Engineer: The target is the YwpF-like protein from Bacillaceae.

Target sequence: MKTFKLVSFQLVDDQENRQSVSLTNGLIINKEDGENNWILEAVIDKKWYDEFHVLLKDKQKMTVEAKITKETNDPATFIATVASITSIGENRISLLMKGVLKERRLHYAEMLLEDLINQGLSGQDLLQQFKLQLRNRPIKSTSKK

Starting minibinder sequence: SDEEEDRLEVPLVAAHRRGDDREIGRAIERLGRFYRRRGDYPRARRYFRQALEAYERYERARQ

Co-folded model of the target and the binder:
């Protein structure tokens, strides 16, 4: 297994709204089990208990955008569920999430191509612009360091 | 089954947070045995190899 610091994360809802969750400490584990299974652990304020407890009970999948190792790194996107919530001390909980790292490279490439076609690009201009923008694409959720 | 795996992962996370290679090895070995009981032999072998690597790190650090 390989471990990394979880620096920050956001929950992304079905409408692409982002909710930041402040954490004191965080850990990410790549289980390296051939199944793309990851564990995310965050020590957060106890005020979050009810919100994550509902997600735990419903076994609801969440989209988690996480910054790994450094705040300046591009976020990685996980599709995750809450695995456990453990009280620590008086005011904190350990939130344990498990999920898979989402690969977005193919989806981004398809969306980029459609967008360029809709702009009226064709032929070599389309190819050149596609290569340029794909190489320079904003790093959003599939990168990790 | 999912609940049993989740319970095995709590001590795994704790061991990783402490950097305790001996306990990391023990926690991963338990995961390997869990998947072996389920007949997932490829995943069990991956976990047993990782547990061995953790035990080897522990032994090297003692020299």
């Amino acid at each position: 297994m390989k471990t990394f610091k979880l620096v920050s994360f956001q929950l992304v809802d079905d409408q692409e709204n982002r909710q930041s969750v402040s954490l004191t400490n965080g850990l990410i584990i790549n289980k390296e089990d051939g199944e793309n299974n990851w564990i995310l652990e965050a020590v957060i304020d106890k005020k979050w208990y009810d919100e994550f407890h509902v997600l735990l009970k419903d076994k609801q999948k969440m989209t988690v955008e996480a910054k790994i190792t450094k705040e300046t790194n591009d976020p990685a996107t996980f599709i995750a569920t809450v695995a456990s919530i453990t009280s620590i001390g008086e005011n904190r909980i350990s939130l344990l999430m498990k999920g898979v790292l989402k690969e977005r490279r193919l989806h981004y490439a398809e969306m980029l191509l459609e967008d360029l076609i809709n702009q009226g690009l064709s032929g070599q201009d389309l190819l050149q612009q596609f290569k340029l923008q794909l190489r320079n694409r904003p790093i959003k959720s599939t990168s990790k360091k | 089954s999912d609940e049993e795996e989740d319970r095995l992962e709590v001590p795994l996370v704790a061991a990783h947070r402490r950097g305790d290679d001996r306990e990391i090895g023990r926690a991963i070995e338990r995961l390997g045995r869990f998947y072996r009981r389920r007949g997932d032999y490829p995943r069990a072998r991956r976990y047993f190899r990782q547990a061995l690597e953790a035990y080897e790190r522990y032994e090297r650090a003692r020299q």

Analyst: Every structure and binding effect here is a computed prediction, not a measurement.

Engineer: The first mutant puts tyrosine in place of Gln50, on the binder's third helix. The glutamine hydrogen-bonds to the backbone of target Met1, Lys31 and Glu32, and rests against Met1. Keep or toss, binding-wise?

Analyst: Toss; predicted binding worsens, so the starting design remains the current lead. The mutant has no reliable placement on the target. A rigid aromatic ring probably cannot reproduce the hydrogen bonds of the glutamine's amide.

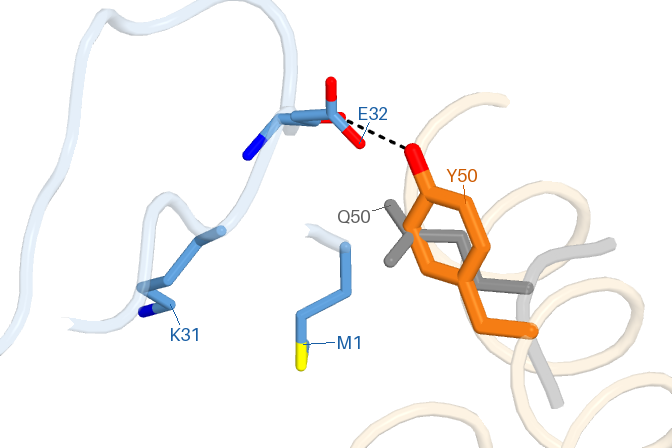
Tyrosine (orange) in place of binder Gln50 (gray), with target Met1, Lys31 and Glu32 in blue. Here and below, any dashes link polar atoms that lie close in one sampled model; some don't hold up in repeat predictions, and the text doesn't count them.

Engineer: Does valine in place of Gln50, the same backbone-binding residue, favour binding or disfavour it?

Analyst: Disfavours it strongly, by prediction, and no dependable bound arrangement emerges. Valine's side chain is short and cannot hydrogen-bond, which likely leaves those target backbone groups without a partner.

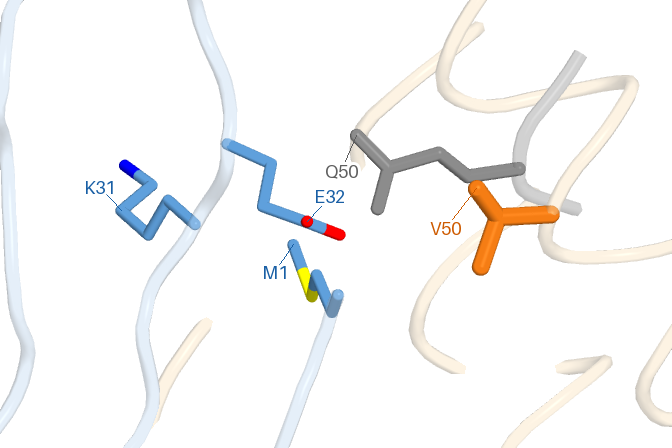
Valine in place of binder Gln50, with target Met1, Lys31 and Glu32.

Engineer: On the binder's first helix, Val13 sits against target Glu41 and Leu96. Summarise the binding consequence of histidine in place of Val13.

Analyst: Reduced predicted binding, so valine stays. The modelled complex is too uncertain to show new contacts, but a larger, polar ring may fit poorly where a compact hydrophobic group sits.

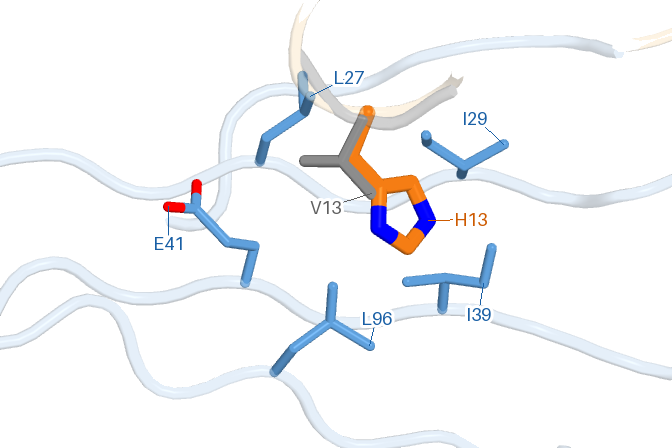
Histidine in place of binder Val13, overlaid on the earlier design's pose, with target Leu27, Ile29, Ile39, Glu41 and Leu96.

Engineer: Binder Glu5, also on the first helix, forms salt bridges with target Lys31 and Lys98. Tryptophan in place of Glu5: keep or toss?

Analyst: Either. Computed binding is about the same, and the current lead stands. The indole lies against target Ile39, Ala83, Leu96 and Lys98. Binder Val13 takes over from Glu9 in touching target Ile39, while binder Asp6 loses target Ala83 and Lys98. New hydrophobic contact may roughly repay the lost charge pairing.

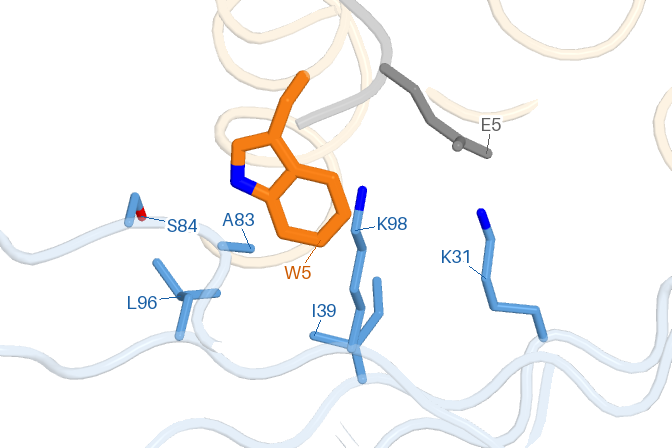
Tryptophan in place of binder Glu5, with target Lys31, Ile39, Ala83, Leu96 and Lys98.

Engineer: A turn along, binder Glu9 pairs with target Lys31 and Lys98 and touches Ile39. Does histidine in place of Glu9 favour binding or disfavour it?

Analyst: Neither, the prediction suggests, so it is not adopted. Histidine hydrogen-bonds to target Lys31 and meets Ile39 and Leu96, while binder Glu5 loses its bridge to target Lys98. The ring's contacts seem to offset the missing salt bridges.

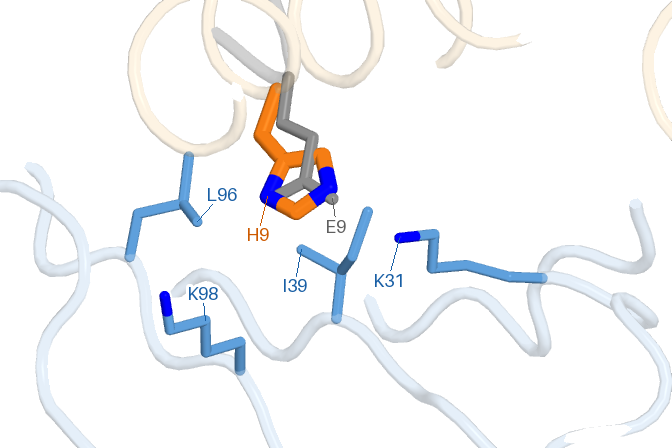
Histidine in place of binder Glu9, with target Lys31, Ile39, Leu96 and Lys98.

Engineer: Back to the binder glutamine that holds the backbone of target Met1, Lys31 and Glu32. Summarise the consequence of alanine in place of Gln50.

Analyst: Greatly reduced binding is predicted, with no trustworthy docked position. Alanine is unlikely to clash, so the missing amide is the simplest explanation for the losses with tyrosine, valine and alanine alike.

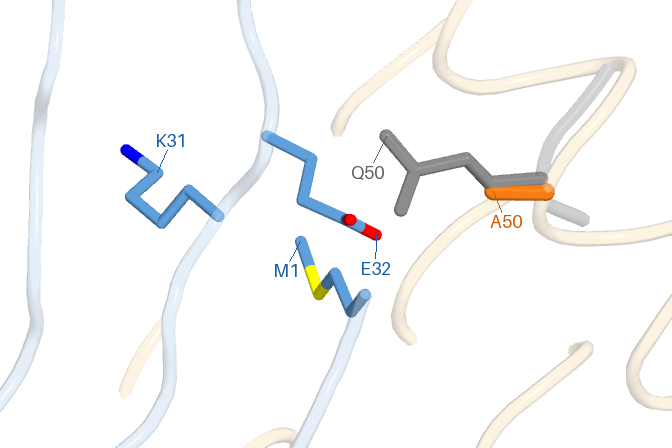
Alanine in place of binder Gln50, with target Met1, Lys31 and Glu32.

Engineer: Now aspartate in place of Glu9, the binder residue that bridges target Lys31 and Lys98 beside Ile39. Keep or toss?

Analyst: Keep; predicted binding improves greatly, and this mutant becomes the current lead. Asp9 retains those contacts and also nestles against target Lys98. Binder Val13 gains target Ile39, though binder Tyr47 loses a hydrogen bond to target Lys31. The same charge on a shorter, less flexible side chain may let the helix settle more snugly.

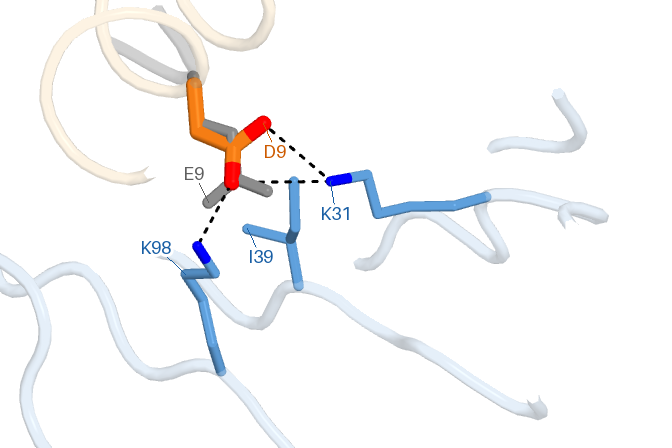
Aspartate in place of binder Glu9, with target Lys31, Ile39 and Lys98.

Engineer: With Asp9 carried forward, binder Glu5 pairs only with target Lys31. Does tyrosine in place of Glu5 favour binding or disfavour it?

Analyst: Disfavours it heavily in the prediction, leaving the binder's position uncertain. Lost charge alone is a weak explanation, since tryptophan is tolerated here in the starting design. Perhaps tyrosine cannot supply the same compensating contact, or the Asp9 design accommodates a ring less easily.

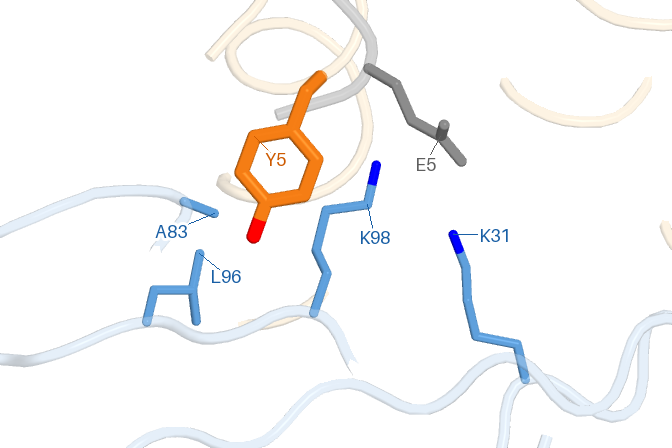
Tyrosine in place of binder Glu5, with target Lys31, Ala83, Leu96 and Lys98.

Engineer: Binder Val13 now touches target Ile39, Glu41 and Leu96. Summarise what methionine in place of Val13 does to binding.

Analyst: Sharply reduced binding, as modelled. Methionine keeps those neighbours and also reaches target Leu27 and Ile29, but binder His16 loses target Thr3. Taken with the histidine mutant, this suggests that extra bulk here disturbs how the helix sits, even when it touches more of the target.

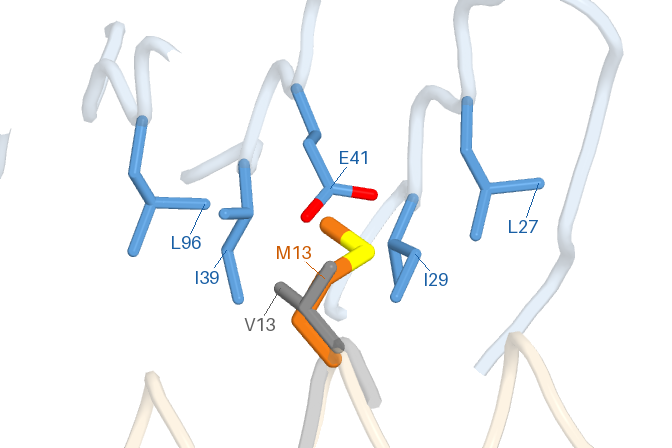
Methionine in place of binder Val13, with target Leu27, Ile29, Ile39, Glu41 and Leu96.

Engineer: Next is methionine in place of Asp9, which links the binder to target Lys31, Lys98 and Ile39. Keep or toss?

Analyst: Toss; expected binding is far weaker. Methionine lies along target Ile39, Leu96 and Lys98 but forms no salt bridges. Although neutral histidine can match glutamate here, hydrophobic contact apparently cannot replace a well-placed aspartate.

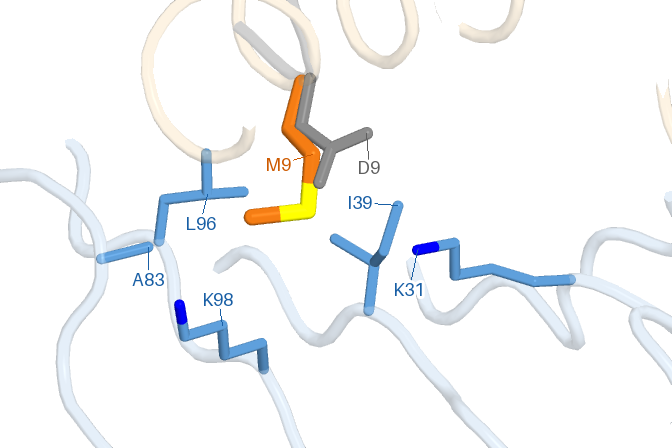
Methionine in place of binder Asp9, with target Lys31, Ile39, Ala83, Leu96 and Lys98.

Engineer: Gly32, on the binder's second helix, has no steady contact with the target. Does alanine in place of Gly32 favour binding or disfavour it?

Analyst: Neither, it seems from the prediction, and glycine stays. Alanine makes no lasting contact either. It generally suits helices better than glycine, but no benefit shows here.

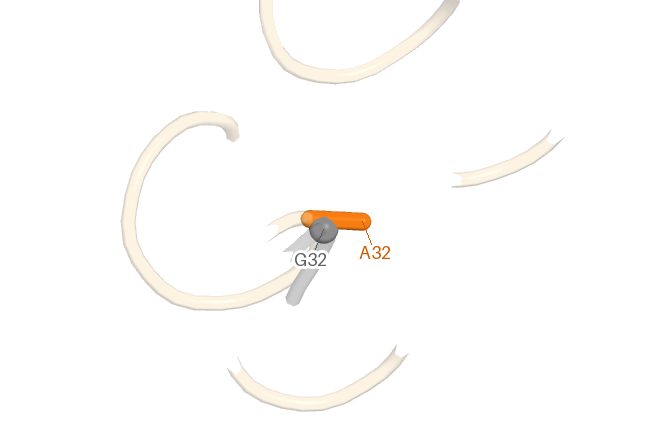
Alanine in place of binder Gly32, with no target residue near enough to draw.

Engineer: His16, on the binder's first helix, rests against target Met1, Thr3 and Ile29. Summarise the binding consequence of phenylalanine in place of His16.

Analyst: Greatly enhanced predicted binding. This mutant, carrying Asp9 and Phe16, becomes the current lead. Phenylalanine touches the same target residues, so the gain probably comes from better-matched chemistry. Its nonpolar ring suits methionine and isoleucine, and avoids the cost of drawing histidine's nitrogens out of water.

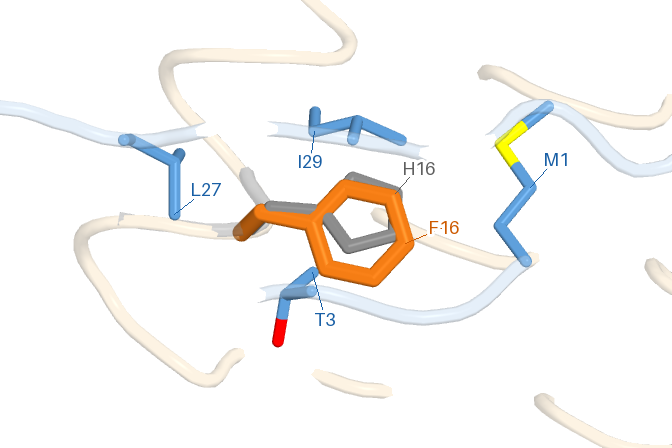
Phenylalanine in place of binder His16, with target Met1, Thr3, Leu27 and Ile29.

Engineer: Binder Ile28 reaches target Met1 from the second helix. Leucine in place of Ile28: keep or toss?

Analyst: Toss; computed binding falls steeply. Leucine still meets target Met1, and binder Tyr47 regains its hydrogen bond to target Lys31. However, binder Asp9, Arg17 and Arg46 lose their close fit against target Lys98, Leu27 and Gly34, respectively. Moving the side chain's branch point may shift the helices enough to loosen distant contacts.

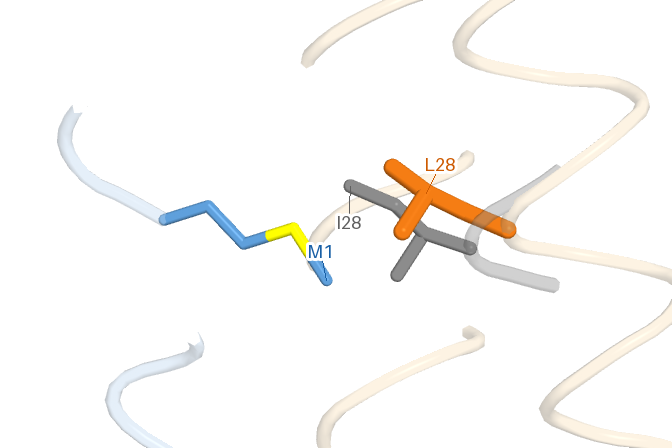
Leucine in place of binder Ile28, with target Met1.

Engineer: Asp6, on the binder's first helix, touches target Ala83 and forms a salt bridge with Lys98. Does asparagine in place of Asp6 favour binding or disfavour it?

Analyst: Neither, as modelled, so the current lead keeps aspartate. Asparagine stays against target Ala83 and hydrogen-bonds to its backbone and to target Lys98. Those bonds plausibly make up for the salt bridge.

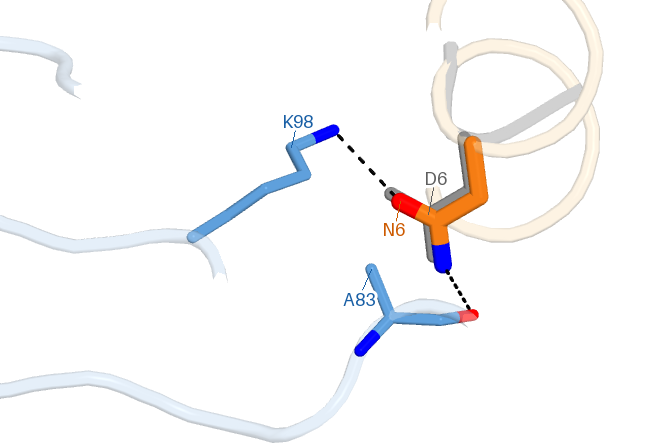
Asparagine in place of binder Asp6, with target Ala83 and Lys98.

Engineer: Binder Arg22, on the second helix, makes no persistent target contact. Summarise the effect of leucine in place of Arg22.

Analyst: Reduced binding is predicted, and arginine stays. Leucine does not engage the target either, so the contacts do not explain the loss.

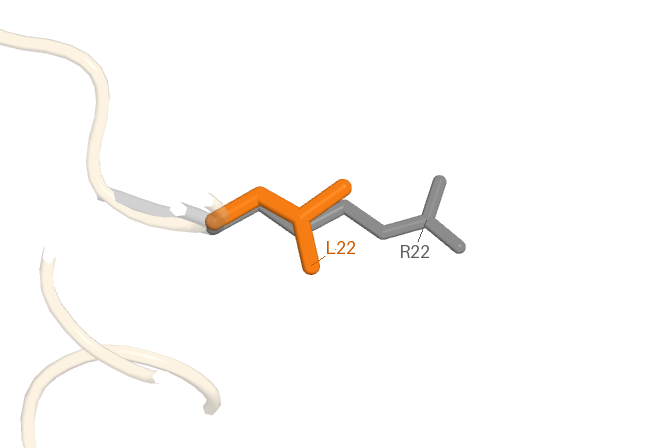
Leucine in place of binder Arg22, with no target residue close enough to show.

Engineer: Tyr47, on the binder's third helix, lies against target Met1, Lys31 and Asp33 and hydrogen-bonds to that aspartate. Glutamate in place of Tyr47: keep or toss?

Analyst: Toss; predicted binding is much worse, and the complex has no convincing arrangement. The substitution removes a broad aromatic surface and likely brings a negative charge near target Asp33, where tyrosine offers a hydrogen-bond donor.

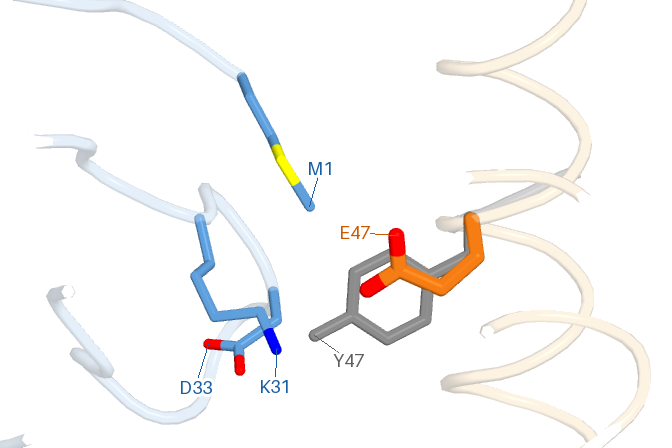
Glutamate in place of binder Tyr47, with target Met1, Lys31 and Asp33.

Engineer: Glu29, on the binder's second helix, has no regular partner on the target. Does arginine in place of Glu29 favour binding or disfavour it?

Analyst: Neither, by prediction, and the current lead is unchanged. Arginine finds no partner either, so the charge reversal probably lies too far from the interface to matter.

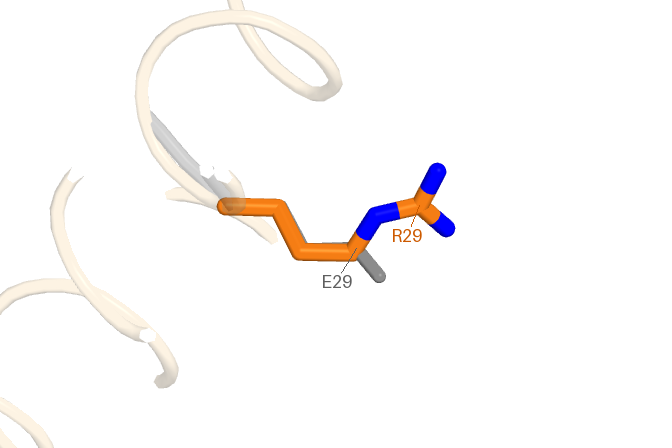
Arginine in place of binder Glu29, with no target residue within drawing range.

Engineer: Summarise the binding consequence of alanine in place of Ile28, the binder's second-helix contact with target Met1.

Analyst: Much reduced binding is expected. Alanine loses hold of target Met1, and binder Asp9 and Arg17 no longer press against target Lys98 and Leu27, respectively. Binder Glu5 gains a salt bridge to target Lys98, and binder Tyr47 a hydrogen bond to target Lys31, without rescuing it. Given the leucine result, both size and shape seem to matter here.

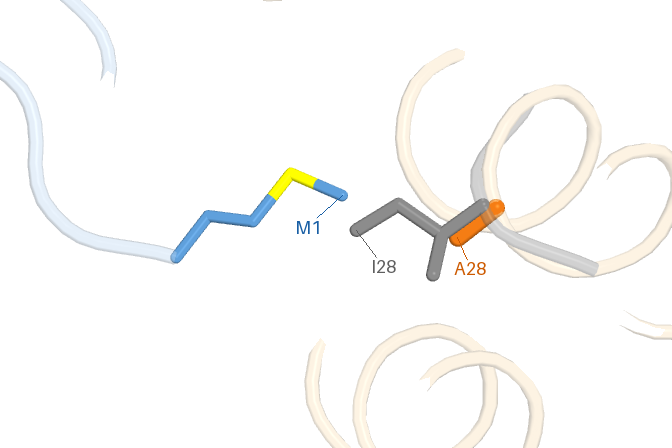
Alanine in place of binder Ile28, with target Met1.

Engineer: Arg43, on the binder's third helix, lies along target Asp33 and Glu35, forming a salt bridge with the aspartate. Serine in place of Arg43: keep or toss?

Analyst: Toss; modelled binding worsens greatly. Serine makes no stable target contact, binder Val13 loses target Ile39, and binder Arg46 loses target Gly34. A short, neutral side chain presumably lacks the reach and charge to hold this acidic loop.

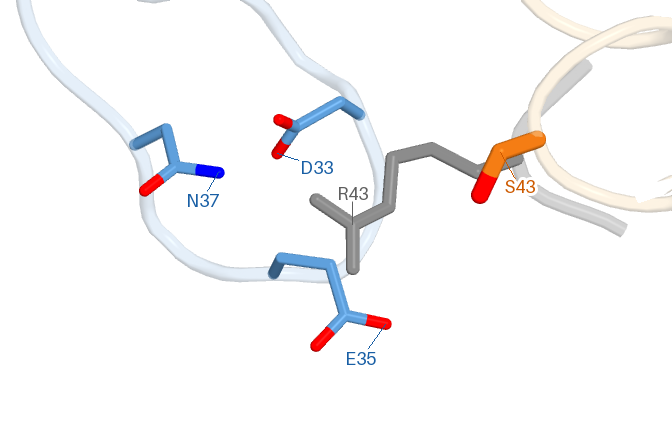
Serine in place of binder Arg43, with target Asp33, Glu35 and Asn37.

Engineer: Which design is best overall?

Analyst: The one with aspartate in place of Glu9 and phenylalanine in place of His16. It is predicted to bind far better than the start, and its interface is modelled with confidence.

Final sequence: SDEEEDRLDVPLVAAFRRGDDREIGRAIERLGRFYRRRGDYPRARRYFRQALEAYERYERARQ

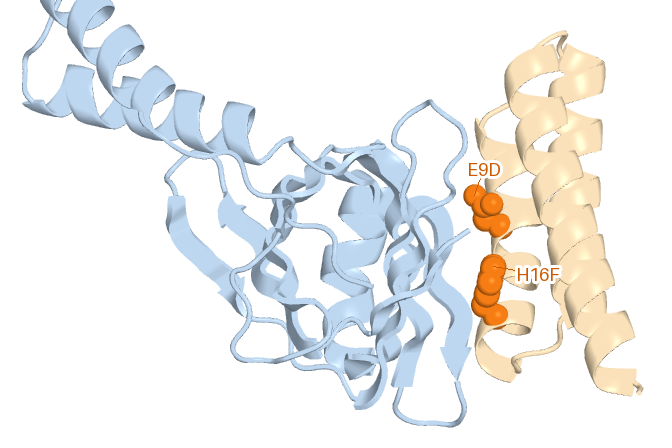
The final complex, with the target pale blue, the binder pale orange, and the substituted Asp9 and Phe16 side chains as orange spheres.

Engineer: What does this target want from a binder?

Analyst: The predictions favour a short acidic side chain at binder position 9, pairing with target Lys31 and Lys98, and a nonpolar aromatic ring at 16, over target Met1, Thr3 and Ile29. Between them, position 13 does best with compact valine against the target's strands, while isoleucine at 28 helps enclose target Met1.

On the binder's third helix, they favour glutamine at 50 for hydrogen bonds to the target's loop backbone, tyrosine at 47 against target Met1, Lys31 and Asp33, and arginine at 43 for the acidic loop. Binder Leu12, Arg17 and Arg46 also meet the target, but no mutant tests them. Asparagine at 6, arginine at 29 and alanine at 32 are tolerated without gain.

The predictions argue against removing the amide at 50, adding bulk at 13, reshaping or shrinking 28, placing an acid at 47, or trading the charges at 9 and 43 for methionine and serine. Tyrosine at 5 and leucine at 22 also fare poorly, for less clear reasons. Overall, they favour refining the length and polarity of side chains at existing contacts over reaching for more of the target's surface.